# Designing a minibinder against a DUF1697 domain-containing protein from Acidobacteriota

Target sequence: MHDAIVKDFIFDISVMVRSIAEIEEIIANNPYVGQFESDKDVHVFFLGSELTAEQKDQLDEKANDNEFIMVDGRTVYYMLKISILDSALGKGFLDKKLKIVNTARNWRTTKKLAEL

Starting binder, the first template: SRMAELRRLAEQLANGEPFDEDAYEGALLMYDVEAIRLQRDPGATLAEVQELAEIAQLIERAKRRMREQQNQ

Folding the sequences together gives this model.
Amino acid sequence: MHDAIVKDFIFDISVMVRSIAEIEEIIANNPYVGQFESDKDVHVFFLGSELTAEQKDQLDEKANDNEFIMVDGRTVYYMLKISILDSALGKGFLDKKLKIVNTARNWRTTKKLAEL
Amino acid sequence: SRMAELRRLAEQLANGEPFDEDAYEGALLMYDVEAIRLQRDPGATLAEVQELAEIAQLIERAKRRMREQQNQ
Repeated sequence: MHDAIVKDFIFDISVMVRSIAEIEEIIANNPYVGQFESDKDVHVFFLGSELTAEQKDQLDEKANDNEFIMVDGRTVYYMLKISILDSALGKGFLDKKLKIVNTARNWRTTKKLAEL
Repeated sequence: SRMAELRRLAEQLANGEPFDEDAYEGALLMYDVEAIRLQRDPGATLAEVQELAEIAQLIERAKRRMREQQNQ
């Protein structure tokens, strides 16, 4: 009971349900390496579930010359040429329109998670 | 304690201060460190889990306030 309560309560709220090995793979698979100068230009979204085909199509439609999106399983890589506050996902597209449980960390924070 | 420090930061973020991305990401990292510690600790208490959950709610509130841009 204790372990089940701790696992469900903490990780379901944060949606950070990844092993260290999974985070290492996420880091290794960033498609935007070499295309950004600041670790704040990329955000990694950790999803609670994979997107349906319809949800993925809707997400892909948000990509533009300033916002680059790559979906890989339960992970979304988001590279920005604008502030996260001005961006579609920063304004809550995943929460409000797709209604999928998610949490995001910028690239610097994501890399530090693998070192824990 | 690190949990107490994290709560203070989360409360500051949730109380409508202008968005500070570095402070927000710092709070997220501190949250993740505490979550991993509790996950790995078979002696973690319900009170510790609930405290971290309350901190998560404060962080989410800060995020929503920043998205709403309530500067009026």

Every structure and every effect described here is a model's prediction, and none has been tested by experiment.

## Round 1: F19→G and L28→Y

Two binder positions change. F19, in a loop, packs against the target's L85. L28, on helix 2, rests on the target's R105.

Binding verdict, F19→G with L28→Y in the binder: predicted to worsen. Y28 keeps R105 and adds the target's I13, but G19 has no steady contact. Glycine has no side chain with which to cover L85, which may outweigh the tyrosine's gain, though the pair cannot be separated. The template stays as it was.

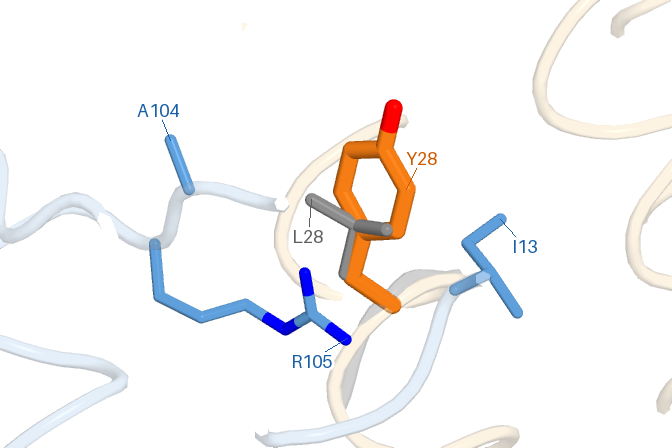
Close-up of L28→Y near the target's I13, A104 and R105, with the old side chain gray, the new one orange and the target's residues blue. These views use one predicted model apiece and draw its polar contacts as dashes; the text goes by what most predictions agree on, which may be fewer bonds.

## Round 2: L29→M and L38→T

Both swaps fall on helix 2. L29 packs against the target's T109 and K112, while L38 has no steady contact with the target.

For binding to the target, this pair is predicted to be strongly harmful. The model cannot place the variant with confidence, so there are no new contacts to read and no sound way to divide the blame. The template is unchanged.

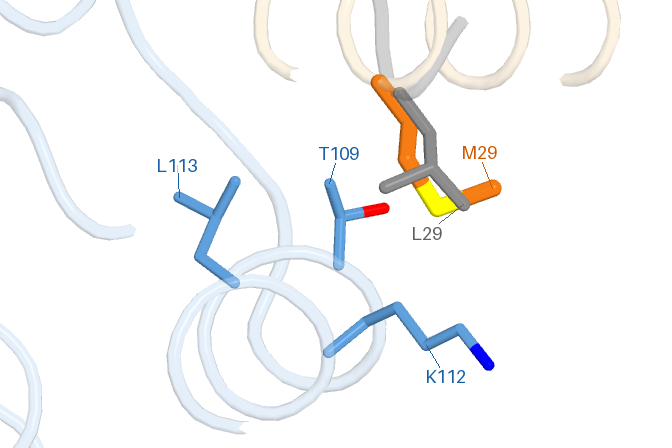
Close-up of L29→M beside the target's T109, K112 and L113.

## Round 3: V49→A and R67→Q

Both positions are on helix 3. V49 packs on the target's F9 and I10. R67 hydrogen-bonds to the backbone of G90, packs on K91 and forms a salt bridge with D95, all on the target.

In the V49→A, R67→Q variant, the interaction with the target is predicted to be strengthened. A49 now only grazes I10, while Q67 packs on K91 and G92 and hydrogen-bonds to D95. The binder also shifts: its K63 gains a salt bridge with D95, and its Q70 packs on K91. One likely factor is that neutral Q67 no longer sets a positive charge beside K91, but the two swaps are not tested apart. Both carry forward in the new template.

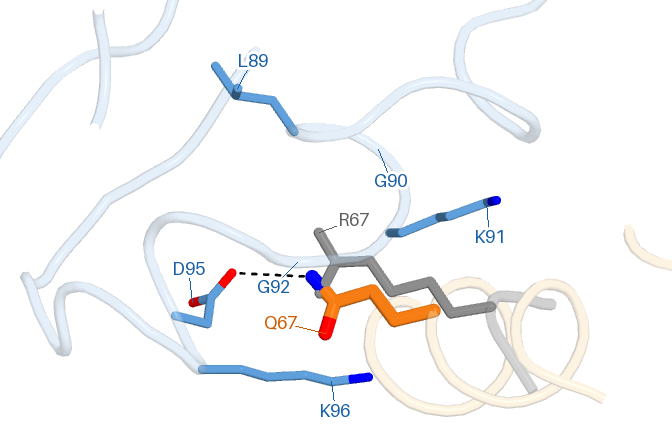
Close-up of R67→Q with the target's L89, G90, K91, G92, D95 and K96.

## Round 4: L29→M and I59→V

L29→M returns with a new partner. L29 still packs on T109 and K112; I59, on helix 3, lightly touches the target's I13.

The target is predicted to associate less readily with this variant than with the template. M29 keeps both contacts and adds L116, but V59 loses its touch on I13. Elsewhere, F19 lets go of L85 and E25 of R105. Valine is smaller than isoleucine, which may explain the loss at I13. The template stands.

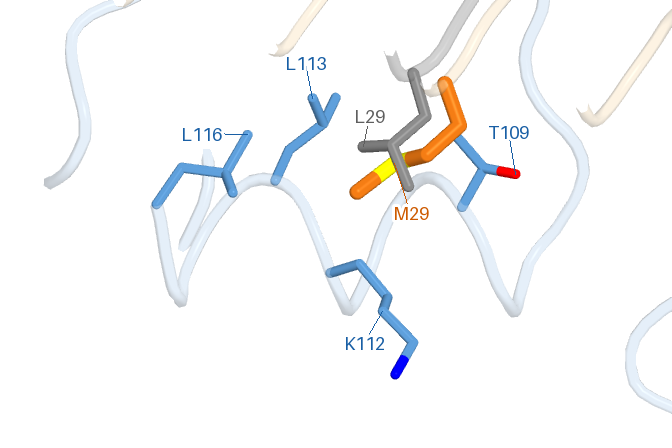
Close-up of L29→M with the target's T109, K112, L113 and L116.

## Round 5: E25→T, K63→N and Q67→S

E25, on helix 2, packs on the target's R105 and N106, and hydrogen-bonds to T109 and to the backbone of N106. On helix 3, K63 forms a salt bridge with D95 and a hydrogen bond to the backbone of N102, while Q67 contacts K91, G92 and D95.

Binding verdict, E25→T, K63→N and Q67→S in the binder: predicted to worsen greatly. No reliable placement emerges, so the new contacts are unknown. Neutral N63 cannot keep a salt bridge with D95, a plausible part of the loss. The template is kept.

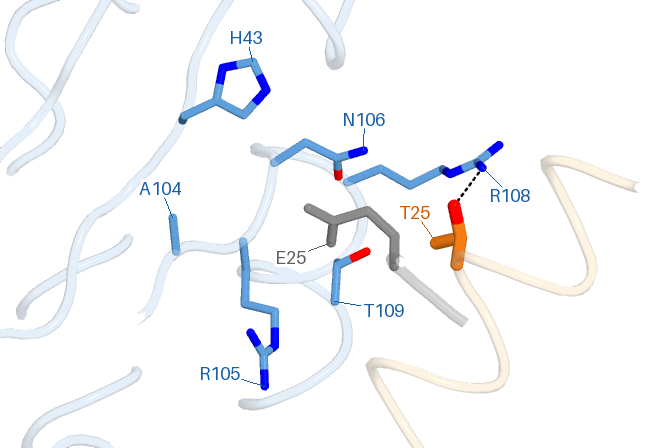
Close-up of E25→T with the target's H43, A104, R105, N106, R108 and T109.

## Round 6: Q12→R, E25→Q and Q67→R

Q12, on helix 1, has no steady target contact. E25 and Q67 hold the contacts described in round 5.

For binding to the target, the trio is predicted to be strongly harmful. R12 still touches nothing steadily, and Q25 keeps all of E25's listed contacts. R67 regains the backbone of G90 and the salt bridge with D95, and still packs on K91. The binder's E60 gains I13, but I36 loses L116 and K63 loses D95. Returning a positive charge beside K91 may be part of the cost. The template holds.

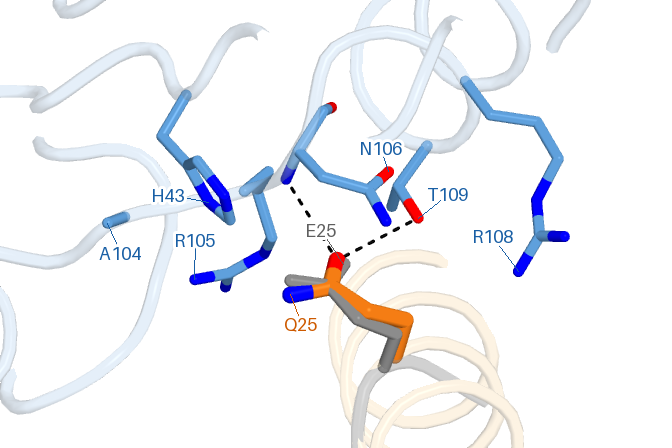
Close-up of E25→Q with the target's H43, A104, R105, N106, R108 and T109.

## Round 7: D32→R, V33→F and Q67→W

On helix 2, D32 forms a salt bridge with the target's R105 and packs on L113, while V33 packs on L116. Q67 again sits by K91, G92 and D95.

In the D32→R, V33→F, Q67→W variant, the interaction with the target is predicted to be greatly weakened. The model finds no dependable pose. Replacing D32's negative charge with a positive one would set like charges together at R105, a likely contributor. The template does not change.

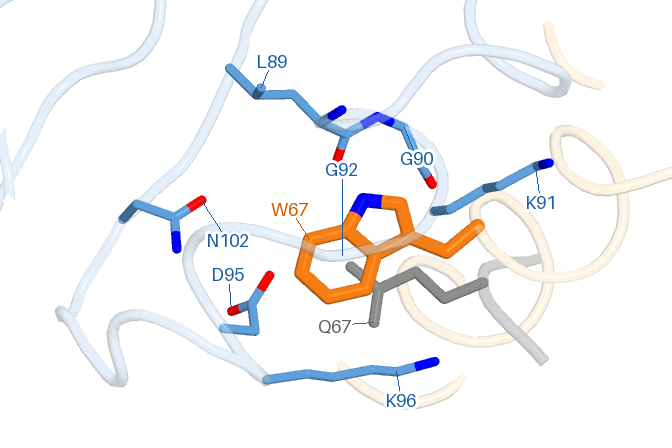
Close-up of Q67→W, the variant laid onto the earlier design's pose, with the target's L89, G90, K91, G92, D95, K96 and N102.

## Round 8: Q39→Y and Q67→D

Q39, on helix 2, has no steady contact with the target. Q67 packs on K91 and G92 and hydrogen-bonds to D95.

The target is predicted to associate far less readily with this variant than with the template. Y39 only brushes V6 and I10, and D67 only brushes G90, K91 and K96. The pose shifts, and E25 loses R105. A negative side chain is probably a poor fit so near D95. The template remains.

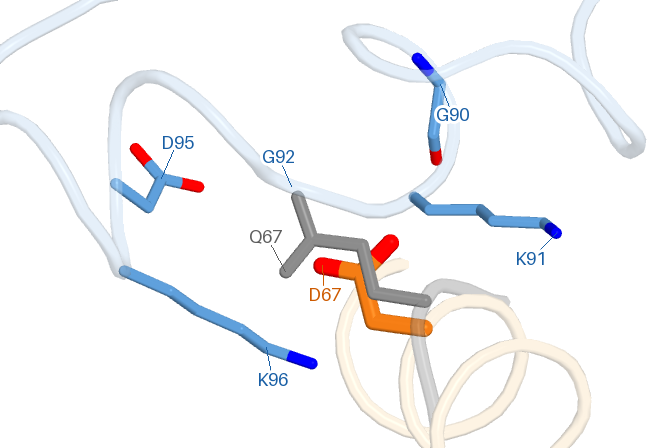
Close-up of Q67→D with the target's G90, K91, G92, D95 and K96.

## Round 9: Q57→V and Q67→E

Q57, on helix 3, has no steady target contact; Q67 has the same contacts as in round 8.

Binding verdict, Q57→V with Q67→E in the binder: predicted to worsen greatly. V57 still makes no steady contact. E67 keeps its packing on K91 and G92 but swaps the hydrogen bond to D95 for a nearby like charge, and that repulsion is the likeliest cost. The template is retained.

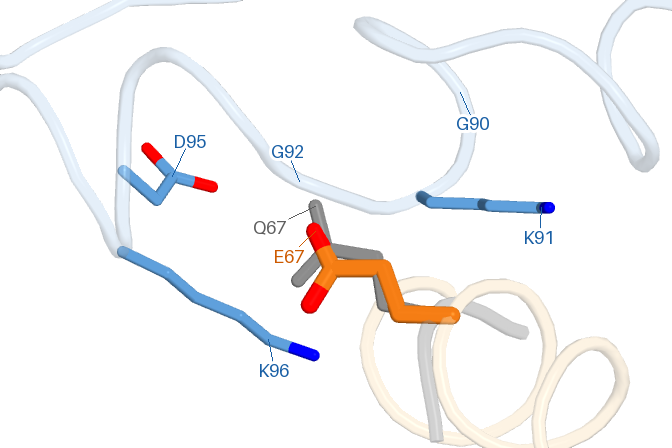
Close-up of Q67→E with the target's G90, K91, G92, D95 and K96.

## Round 10: Q39→S, A56→P and R64→I

Q39 makes no steady contact. On helix 3, A56 lightly touches the target's I13 and R64 lightly touches D95.

For binding to the target, these swaps are predicted to be harmful. S39 remains without a contact, P56 packs more fully on I13, and I64 loses D95. Meanwhile the binder's Y31 gives up I13. These small exchanges do not clearly explain the result. The template stays.

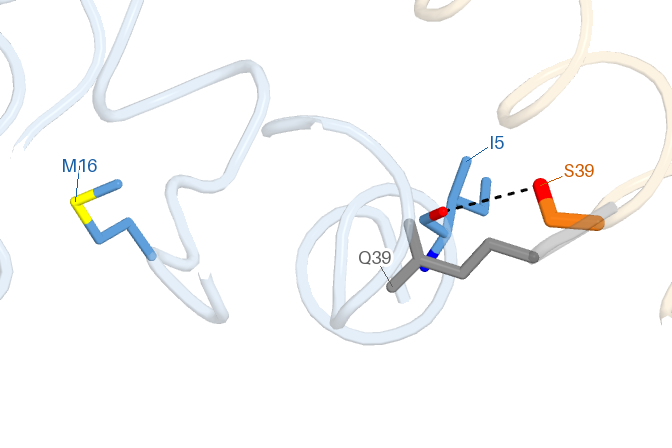
Close-up of Q39→S with the target's I5 and M16.

## Round 11: Q57→E and Q67→R

Q57 touches nothing steadily, and Q67 again contacts K91, G92 and D95.

In the Q57→E, Q67→R variant, the interaction with the target is predicted to be greatly weakened. E57 gains no contact. R67 packs on K91 and G92, hydrogen-bonds to the backbone of G90 and forms a salt bridge with D95. A53 gains F9, while I36 loses L116. As in round 6, a longer contact list does not mean a better prediction; positive charge beside K91 may again count against R67. The template is unchanged.

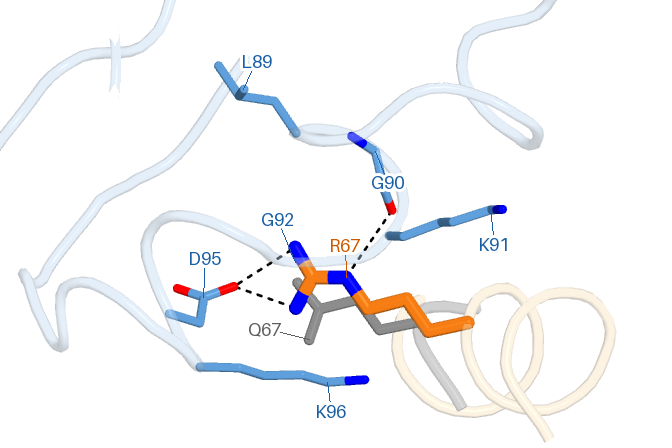
Close-up of Q67→R with the target's L89, G90, K91, G92, D95 and K96.

## Round 12: Y31→A, L52→I and E60→D

Y31, on helix 2, packs on the target's I13. On helix 3, L52 has no steady contact, and E60 sits near the like charge of D95.

The target is predicted to associate less readily with this variant than with the template. None of the three new side chains makes a steady contact, although D60 no longer crowds D95. Alanine is probably too small to replace tyrosine's cover over I13. The template stands.

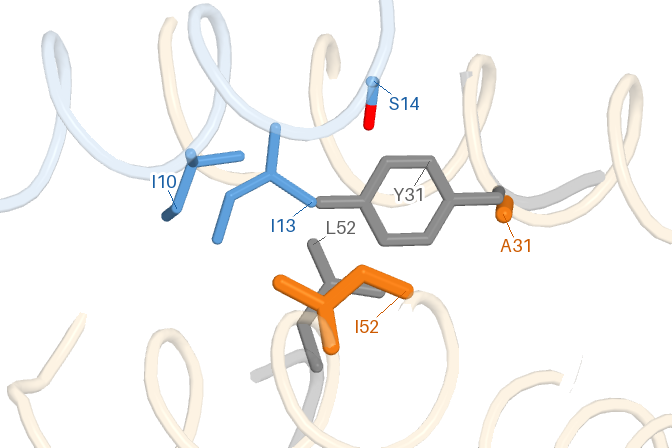
Close-up of Y31→A and L52→I with the target's I10, I13 and S14.

## Round 13: P18→K, A27→M and A49→I

P18, in a loop, and A27, on helix 2, have no steady target contacts. A49 lightly touches I10.

Binding verdict, P18→K, A27→M and A49→I in the binder: predicted to hold about steady. None of the new side chains finds a steady contact, and Q70 loses L85. The extra bulk at position 49 seems to go unused. With no clear gain, the template is kept.

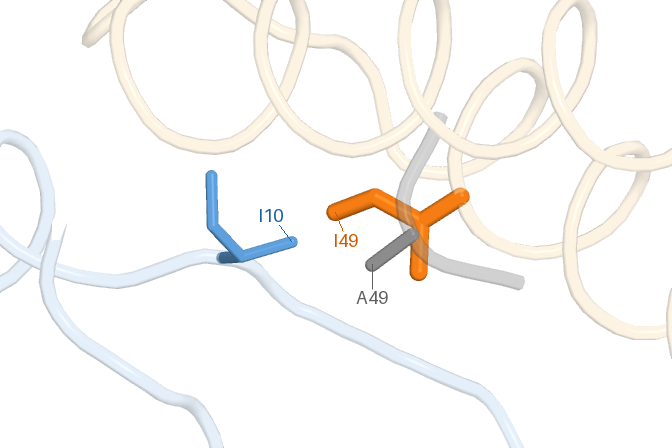
Close-up of A49→I beside the target's I10.

## Round 14: V33→A, R64→E and Q70→H

V33 packs on the target's L116, R64 lightly touches D95, and Q70, on helix 3, packs on L85 and K91.

For binding to the target, the trio is predicted to be beneficial. A33 still packs on L116, E64 has no steady contact, and H70 packs on L85 and D86 with a hydrogen bond to D86. In the shifted pose, D22 gains a salt bridge with R108, L29 gains L116 and L46 gains F9. F19 loses L85, K63 loses D95 and Q67 leaves K91. H70's polar pairing with D86 may help, but no swap is isolated. All three join the template.

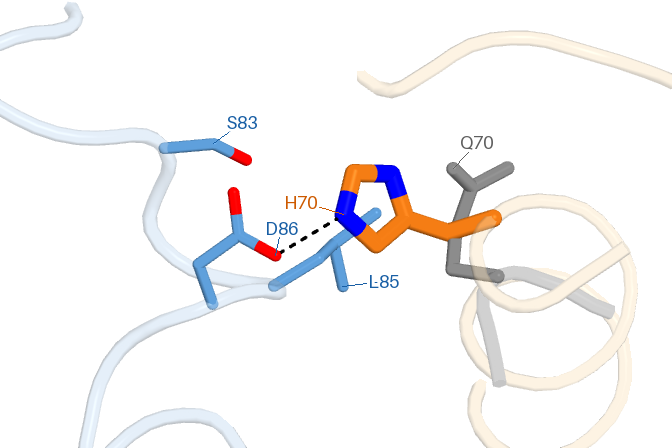
Close-up of Q70→H, the old binder laid onto the new pose, with the target's S83, L85 and D86.

## Round 15: L28→F and A35→R

L28 packs on R105, and A35, also on helix 2, lightly touches I10.

In the L28→F, A35→R variant, the interaction with the target is predicted to be greatly weakened. F28 keeps R105, while R35 packs on I10 and S14 and hydrogen-bonds to S14. But the pose shifts: Y31 loses S14, A33 loses L116 and L46 loses F9. The large, charged R35 may disturb this mostly greasy contact area. The template holds.

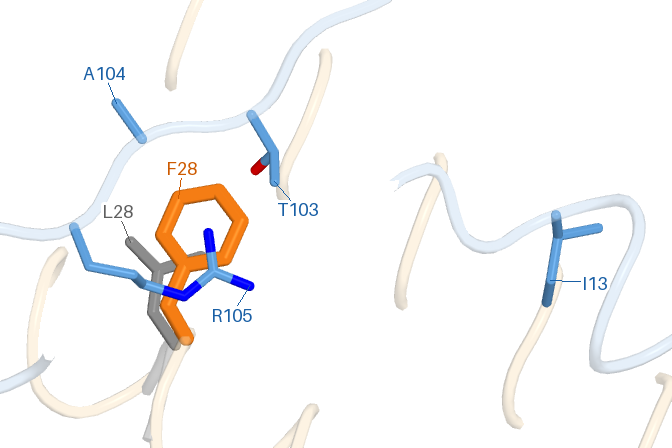
Close-up of L28→F with the target's I13, T103, A104 and R105.

## Round 16: L28→I and Q67→N

L28 packs on R105. In the current pose, Q67 packs on L85 and hydrogen-bonds to its backbone.

The target is predicted to associate far less readily with this variant than with the template. I28 keeps R105, but N67 only grazes L85. E25 gains a salt bridge with R108 and a hydrogen bond to N106, yet loses R105 and the backbone of N106; E21 loses H43. Asparagine is shorter than glutamine, which may explain the weaker hold on L85. The template stays as it was.

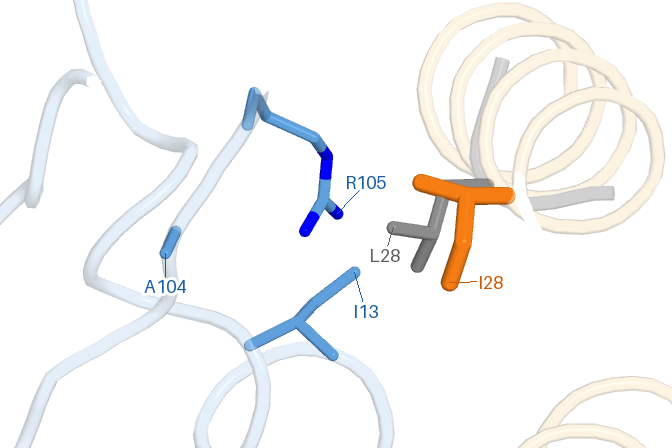
Close-up of L28→I with the target's I13, A104 and R105.

## The final design

The best design is the one from round 14. It carries V33→A, V49→A, R64→E, R67→Q and Q70→H, and is predicted to bind far better than the start.

Final binder: SRMAELRRLAEQLANGEPFDEDAYEGALLMYDAEAIRLQRDPGATLAEAQELAEIAQLIERAKERMQEQHNQ

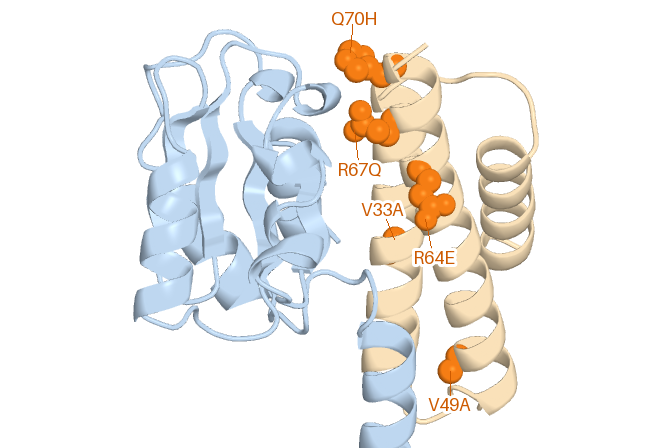
The whole final complex, with the target pale blue, the binder pale orange and the side chains that differ from the start shown as orange spheres.

## What this target wants from a binder

The predictions favor acidic side chains on helix 2 facing the target's basic patch: D22 toward K40 and R108, E25 by R105, and D32 on R105. E21 adds a hydrogen bond to H43. Swaps at E25 and D32 appear only in losing combinations; E21 and D22 are never varied.

Beside them, L28 and L29 suit the site as leucines. Tyrosine, phenylalanine and isoleucine at 28, and methionine at 29, all lose in company, even where contacts are kept or added. Y31 covers I13, and A33 and I36 meet L116. On helix 3, L46, A49, Q50 and A53 gather around F9, where small side chains suffice at 49 and 53.

Position 67 gives the most consistent lesson. Glutamine is favored, while every later departure from it, whether charged, shorter or bulky, is predicted to be far worse, though always alongside other swaps. Nearby, H70 suits L85 and D86.

The predictions advise against positive charge facing R105 or K91, negative charge near D95, and judging a swap by its number of contacts alone.